Engineer: A tyrosine on one of the target's helices meets both CDR1 and CDR3 of our nanobody. The target is a flavodoxin-like domain-containing protein from Lactobacillales.

Its sequence is: MADEGSLIIYFSLTGNTKSAAEKLQKKTGAAIYQLQPEKPYPTDYNGIVAAGEKEKDNQIHPKLGGNLPDFNQYSKIYVGYPTWWSQPPMIIHSLFEQGNFTGKEVVAFSTSASTPLADTVDVIQKLAKENGATFVVE

The starting nanobody is: QVQLVETGGGLVQAGGSLRLSCATSGFTVRLVGMGWYRQAPGKERELVASISKYGSTNYADSVKGRFTISRDNAKNTISLEMNSLKPDDTAVYYCNILGGPQDELNNWGQGTQVTVSS

Here is the predicted structure of the unmutated complex.
Amino acid sequence: MADEGSLIIYFSLTGNTKSAAEKLQKKTGAAIYQLQPEKPYPTDYNGIVAAGEKEKDNQIHPKLGGNLPDFNQYSKIYVGYPTWWSQPPMIIHSLFEQGNFTGKEVVAFSTSASTPLADTVDVIQKLAKENGATFVVE
Amino acid sequence: QVQLVETGGGLVQAGGSLRLSCATSGFTVRLVGMGWYRQAPGKERELVASISKYGSTNYADSVKGRFTISRDNAKNTISLEMNSLKPDDTAVYYCNILGGPQDELNNWGQGTQVTVSS
């Protein structure tokens, strides 16, 4: 019987979530993939605020750069994100729109200095349910 | 580079008042929501007051009616007016972003000590 394996998919802008994803990869041996937007975010803080707020307020789900890996061989998808406005950034919505999450377990992890993962889970739980996945707290 | 510098703490008798200030640089405070947090020895840091970019405020029950958060966008500062201070308010006080891309501001300031004697 083939090992079902796990996949880590994450977005990271300034590296905090990348570091968390790499620690999780070392612990689990999971495959790993970094989301990129087709159009990069600004690099200055005020620019990040303006771009992220526009996406949030207008429900703009940015176009993904590149192609997502094939989900078929994975039973568990770790979804990692920085906390923006106490929720996942809008690019995480783009992930759920483009990926095939049907029948998968979704486990979230997030990074923030001031906002715990628990504050962000309502959004990620809803995205998982709407896309045929089971949200699992670990 | 982003910096948060808290000032205005000190030693005060119960029932007294203090005004804390948070000087920010590296971002424009007008664009974000901000919060004041406190941490007593051996305890987790807790949010005590917040203010949105539009001026809407929220307070922890333990400080409601005694503390007032405000913003001065021209000076790029956030303030916390603390009245009717109690010994239980003794803590190090910190400011940080609450309504914005919080993860992309990854530092706390040194904080400012508030000590309330009975």

How do they fit together?

Analyst: The structures and binding effects are all computed, so they are plausible estimates rather than measurements. Numbering runs sequentially along each chain, without an antibody scheme. Your tyrosine is target Y45. The binder's CDR3 runs past it and target W84 and W85, hydrogen-bonding to T14, N16 and T83. CDR1 meets target N46 and V49, and binder K53 in CDR2 forms a salt bridge with target E53.

Engineer: What does D103K do in the binder's CDR3?

Analyst: Predicted binding is reduced. Aspartate hydrogen-bonds to target N16, T83, T111 and S112, whereas lysine only grazes the site. Binder E104 also loses target Y45 and W84. A long, positive side chain probably fits poorly here.

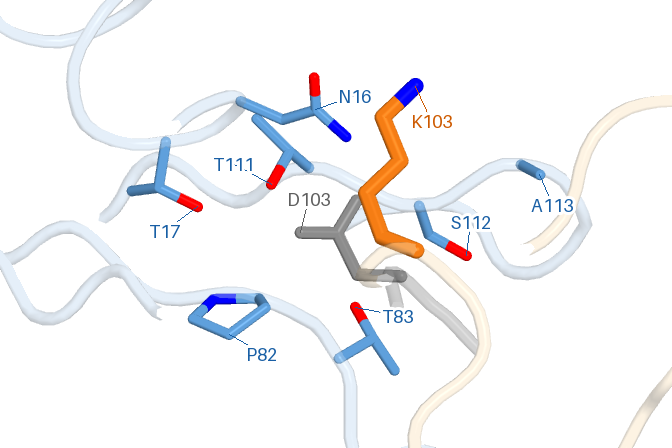
D103K near target N16, T83 and T111, with the old side chain gray, the new one orange and target residues blue. The close-ups each come from a single predicted structure, whose polar contacts are dashed; only those that persist from model to model count as bonds in the text.

Engineer: And Q102Y, next door?

Analyst: That mutant scores below the incumbent, still our starting design. Glutamine hydrogen-bonds to target T115 and the backbones of T83 and W85. Tyrosine trades these for packing on A113 and a backbone bond to Y45, apparently a poor exchange.

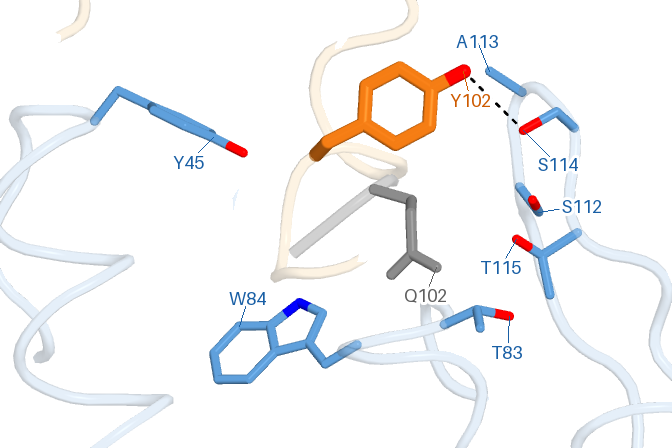
Q102Y with target Y45, T83, A113 and T115.

Engineer: What about T28N in CDR1?

Analyst: Predicted binding is essentially unchanged. The backbone hydrogen bond to target N46 survives while the side-chain one goes, suggesting that the latter matters little.

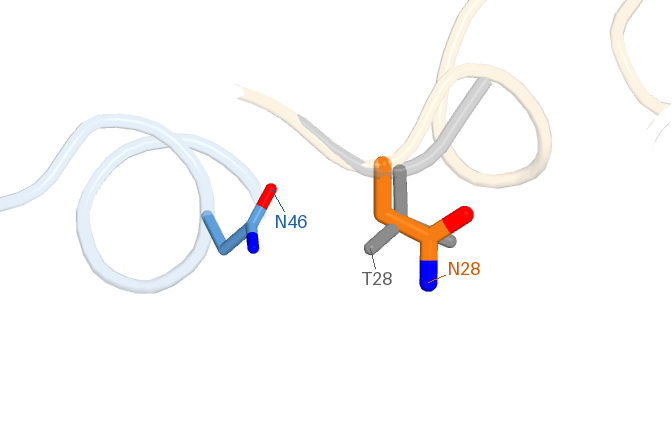
T28N beside target N46.

Engineer: How does T28M/K53G fare?

Analyst: It is expected to be a far weaker binder. Methionine lacks the hydroxyl that bonds to target N46, and glycine cannot form the salt bridge to target E53. No reliable bound arrangement emerges, so neither change can be singled out.

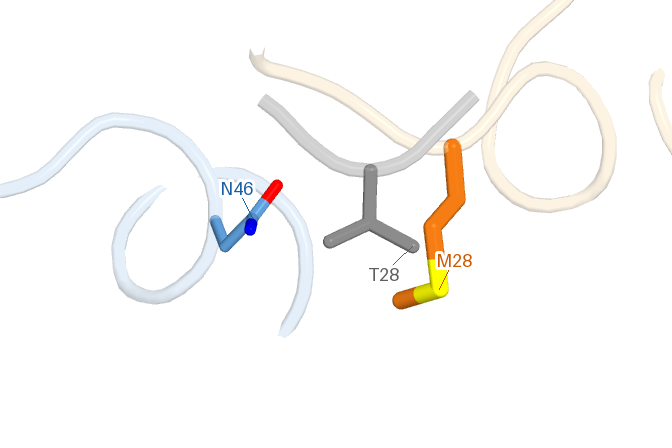
T28M beside target N46.

Engineer: Back in CDR3, what about P101F/Q102I?

Analyst: The pair is predicted to destabilize the complex. Proline nestles among target Y45, I48, V49, W84 and W85. In the mutant the binder shifts: isoleucine takes over most of that patch, phenylalanine lies against W85, and glutamine's hydrogen bonds vanish. The extra hydrophobic bulk seems not to compensate.

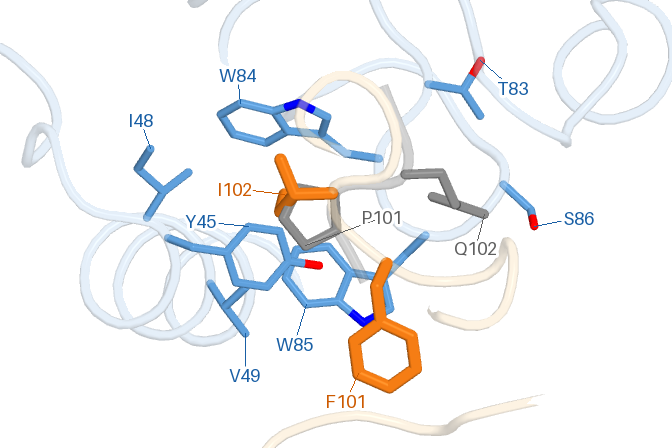
P101F/Q102I among target Y45, I48, V49, W84 and W85.

Engineer: And V32I in CDR1?

Analyst: It scores about level with the incumbent. Both side chains rest on target V49, and the extra carbon brings no evident benefit.

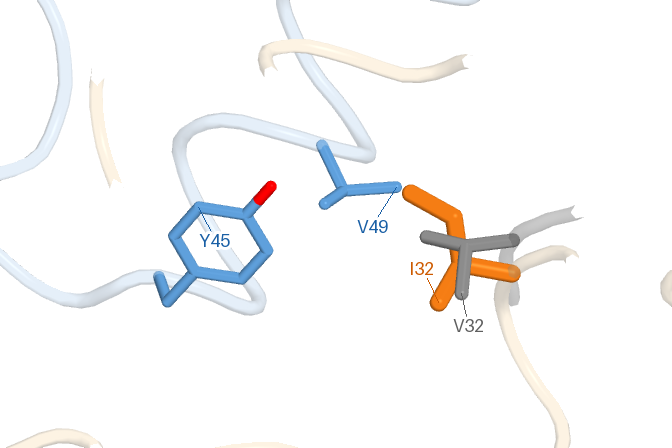
V32I near target Y45 and V49.

Engineer: What happens with T28S?

Analyst: Predicted binding stays about the same. Serine retains a hydroxyl and bonds to target N46 as threonine does, so the methyl group looks dispensable.

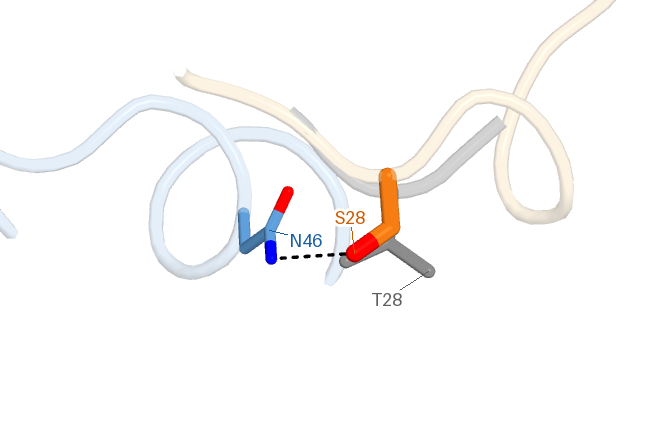
T28S beside target N46.

Engineer: How about L105M in CDR3?

Analyst: Predicted binding is improved, and this mutant becomes the incumbent. Leucine leans on target Y45, while methionine only brushes Y45 and A113. Binder W108 gains packing against A113, so replacing leucine may let nearby residues settle better.

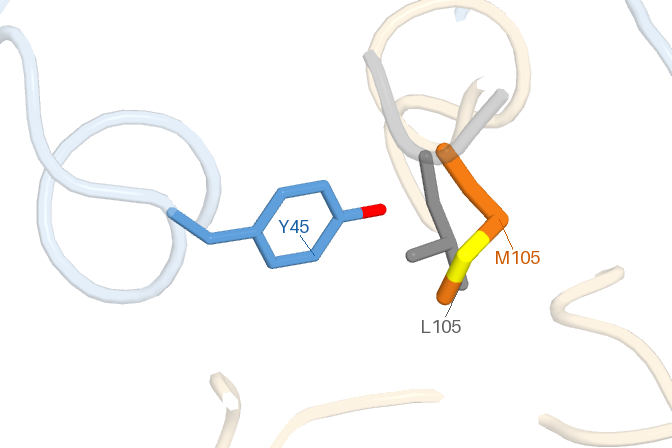
L105M beside target Y45.

Engineer: On that background, what does D103G do?

Analyst: It is predicted to stabilize the complex, and it carries forward. Glycine gives up aspartate's side-chain contacts but keeps the backbone bonds to target N16 and T83, while binder E104 gains packing on target I48 and P82. Taken with lysine's result, this suggests a tight spot better served by backbone alone.

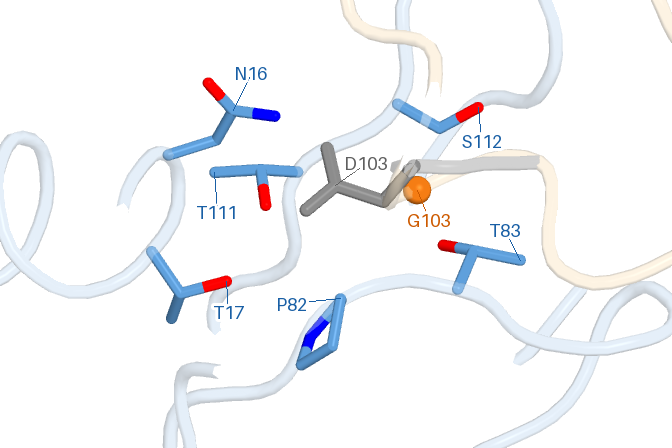
D103G near target N16, P82, T83 and T111.

Engineer: And L31V in CDR1?

Analyst: Predicted binding is unchanged, so leucine stays. Packing moves from target N46 to V49, apparently an even trade.

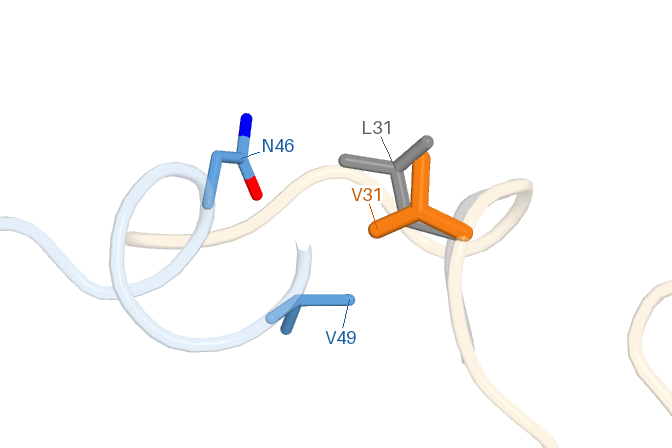
L31V with target N46 and V49.

Engineer: What about L98I/G99Y in CDR3?

Analyst: This mutant is expected to be a stronger binder and becomes the incumbent. Glycine by now hardly reaches target W85, whereas tyrosine lies against W85 and S86. Position 98 makes only glancing contact either way, and binder M105 gains a backbone bond to target A113. Aromatic packing is a plausible cause, but neither change is isolated.

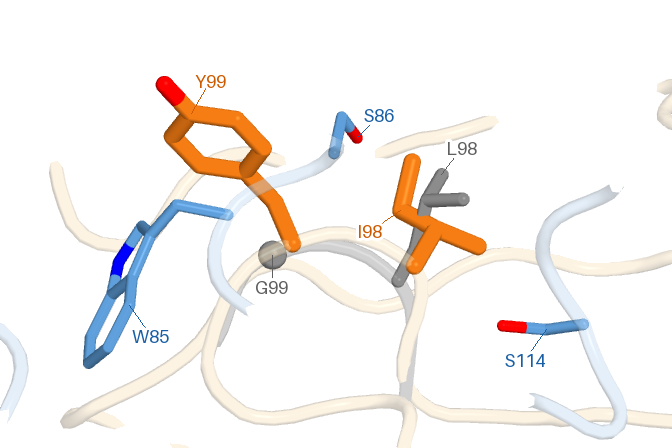
L98I/G99Y near target W85, S86 and S114.

Engineer: How does Q102N/N106D compare?

Analyst: It scores below the incumbent. The shorter amide at 102 bonds to target S114 and T115 but loses glutamine's links to T83, W85, S86 and S112. Aspartate at 106 still touches target N16, without the hydrogen bond. Either loss could be responsible.

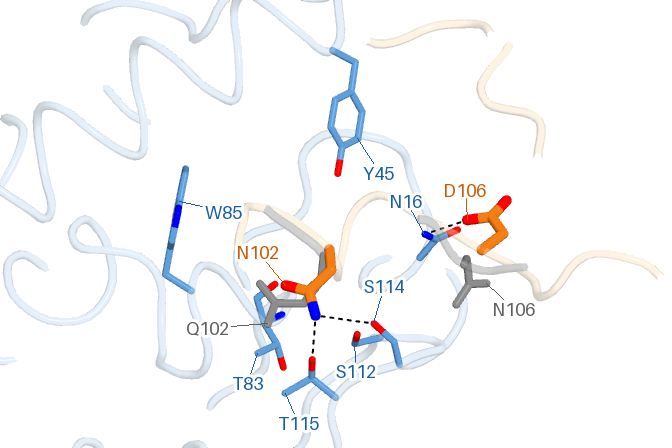
Q102N/N106D with target N16, T83, S114 and T115.

Engineer: And Y99W?

Analyst: Predicted binding holds steady, and tyrosine stays. Both rings cover target W85 and S86, so either aromatic seems adequate.

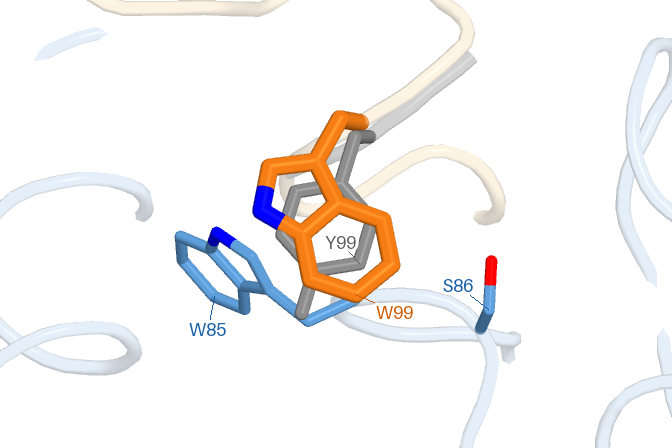
Y99W beside target W85 and S86.

Engineer: What does the neighbouring G100N do?

Analyst: It is predicted to destabilize the complex severely. Glycine's backbone hydrogen-bonds to the backbone of target W85. Asparagine merely rests against W85, and binder Y99 and Q102 lose some packing. The loop may need a shape, or a close approach, that glycine allows.

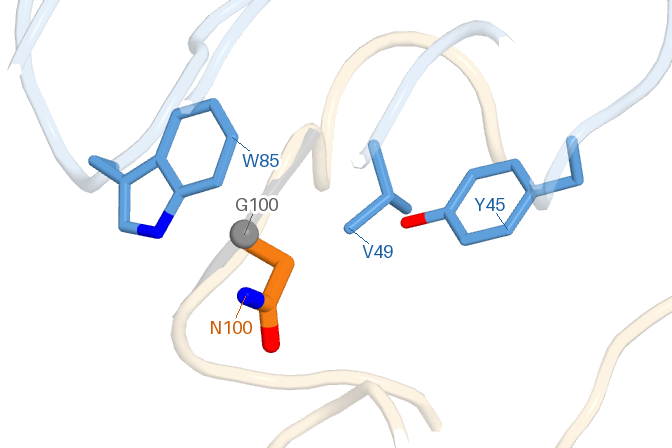
G100N near target Y45, V49 and W85.

Engineer: What about G26S in CDR1?

Analyst: The mutant and incumbent score about alike. Either residue only skims target Y45, as might be expected at the rim of an interface.

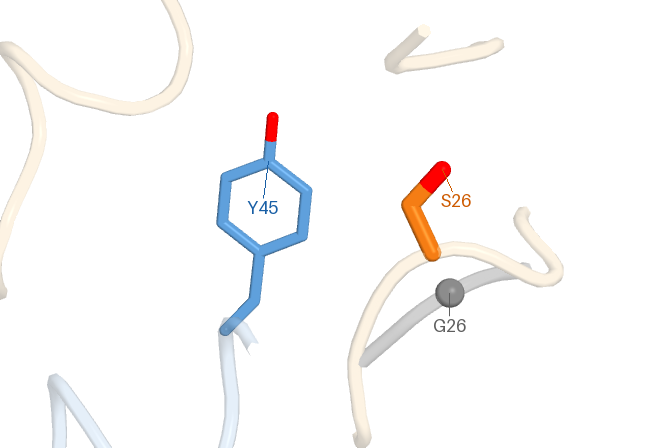
G26S near target Y45.

Engineer: How does K53R/E104L do?

Analyst: It is expected to be a weaker binder. Arginine preserves the salt bridge to target E53. Leucine keeps packing on target Y45 and I48 but loses glutamate's hydrogen bonds to T14 and W84, and binder F27 and I97 come off Y45. The contacts point toward position 104, though the pair cannot establish that.

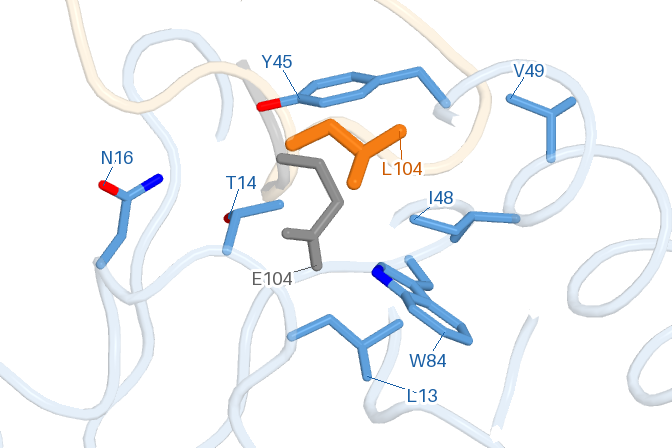
E104L among target T14, Y45, I48 and W84.

Engineer: And E104S alone?

Analyst: Predicted binding is reduced. Serine manages hydrogen bonds to target T14 and W84 but lacks glutamate's packing on L13, Y45, I48, P82 and W84. This position seems to need length as well as a polar tip.

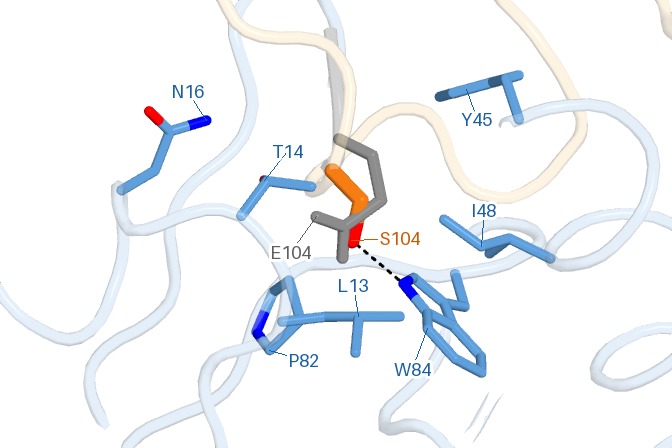
E104S among target L13, T14, P82 and W84.

Engineer: What happens with M105S?

Analyst: It scores on a par with the incumbent, so methionine stays. Serine only grazes target Y45 and A113, and the backbone bond to A113 goes. The contacts don't explain why that costs nothing, but the earlier gain may owe more to removing leucine than to adding methionine.

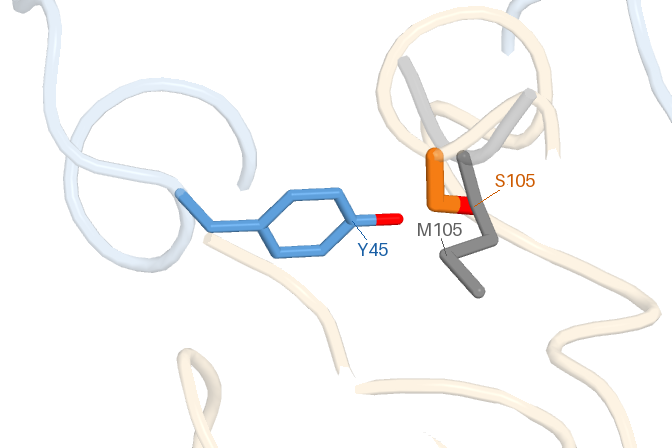
M105S beside target Y45.

Engineer: Which design comes out best overall?

Analyst: The one carrying L98I/G99Y/D103G/L105M. It is expected to be a far stronger binder than the start, and its interface is predicted with confidence.

Its sequence is: QVQLVETGGGLVQAGGSLRLSCATSGFTVRLVGMGWYRQAPGKERELVASISKYGSTNYADSVKGRFTISRDNAKNTISLEMNSLKPDDTAVYYCNIIYGPQGEMNNWGQGTQVTVSS

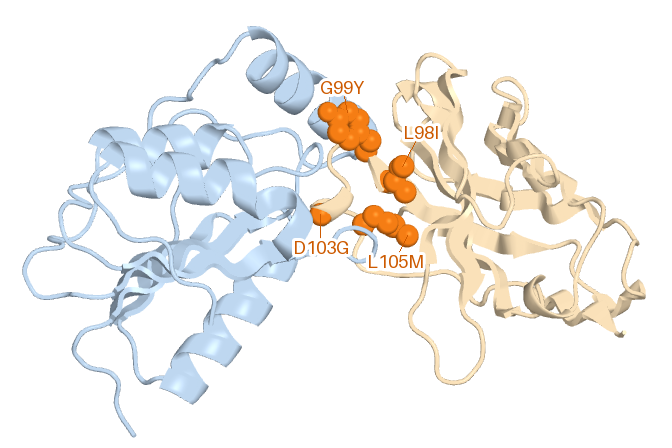
The whole final complex, with the target pale blue, the binder pale orange and side chains that differ from the start as orange spheres.

Engineer: So what does this target want from a binder?

Analyst: The predictions favor a CDR3 that lays its backbone closely along the target's loops. Glycines at binder positions 100 and 103 bond to target W85, and to N16 and T83, respectively. Between them, binder P101 fills the hydrophobic patch around target Y45, and Q102 supplies an amide long enough to reach target W85, S86 and T115. Binder E104 combines packing with hydrogen bonds to target T14 and W84.

Around that core, they favor an aromatic at 99 against target W85, alongside isoleucine at 98, and methionine or serine at 105. CDR1 tolerates conservative changes without gaining from them. Keeping a small polar residue at 28, a positive one at 53 and asparagine at 106 is prudent, though the losses there come only from paired changes. Avoid asparagine in place of G100, lysine at 103, and replacements for Q102 or E104 that sacrifice their reach or hydrogen bonding.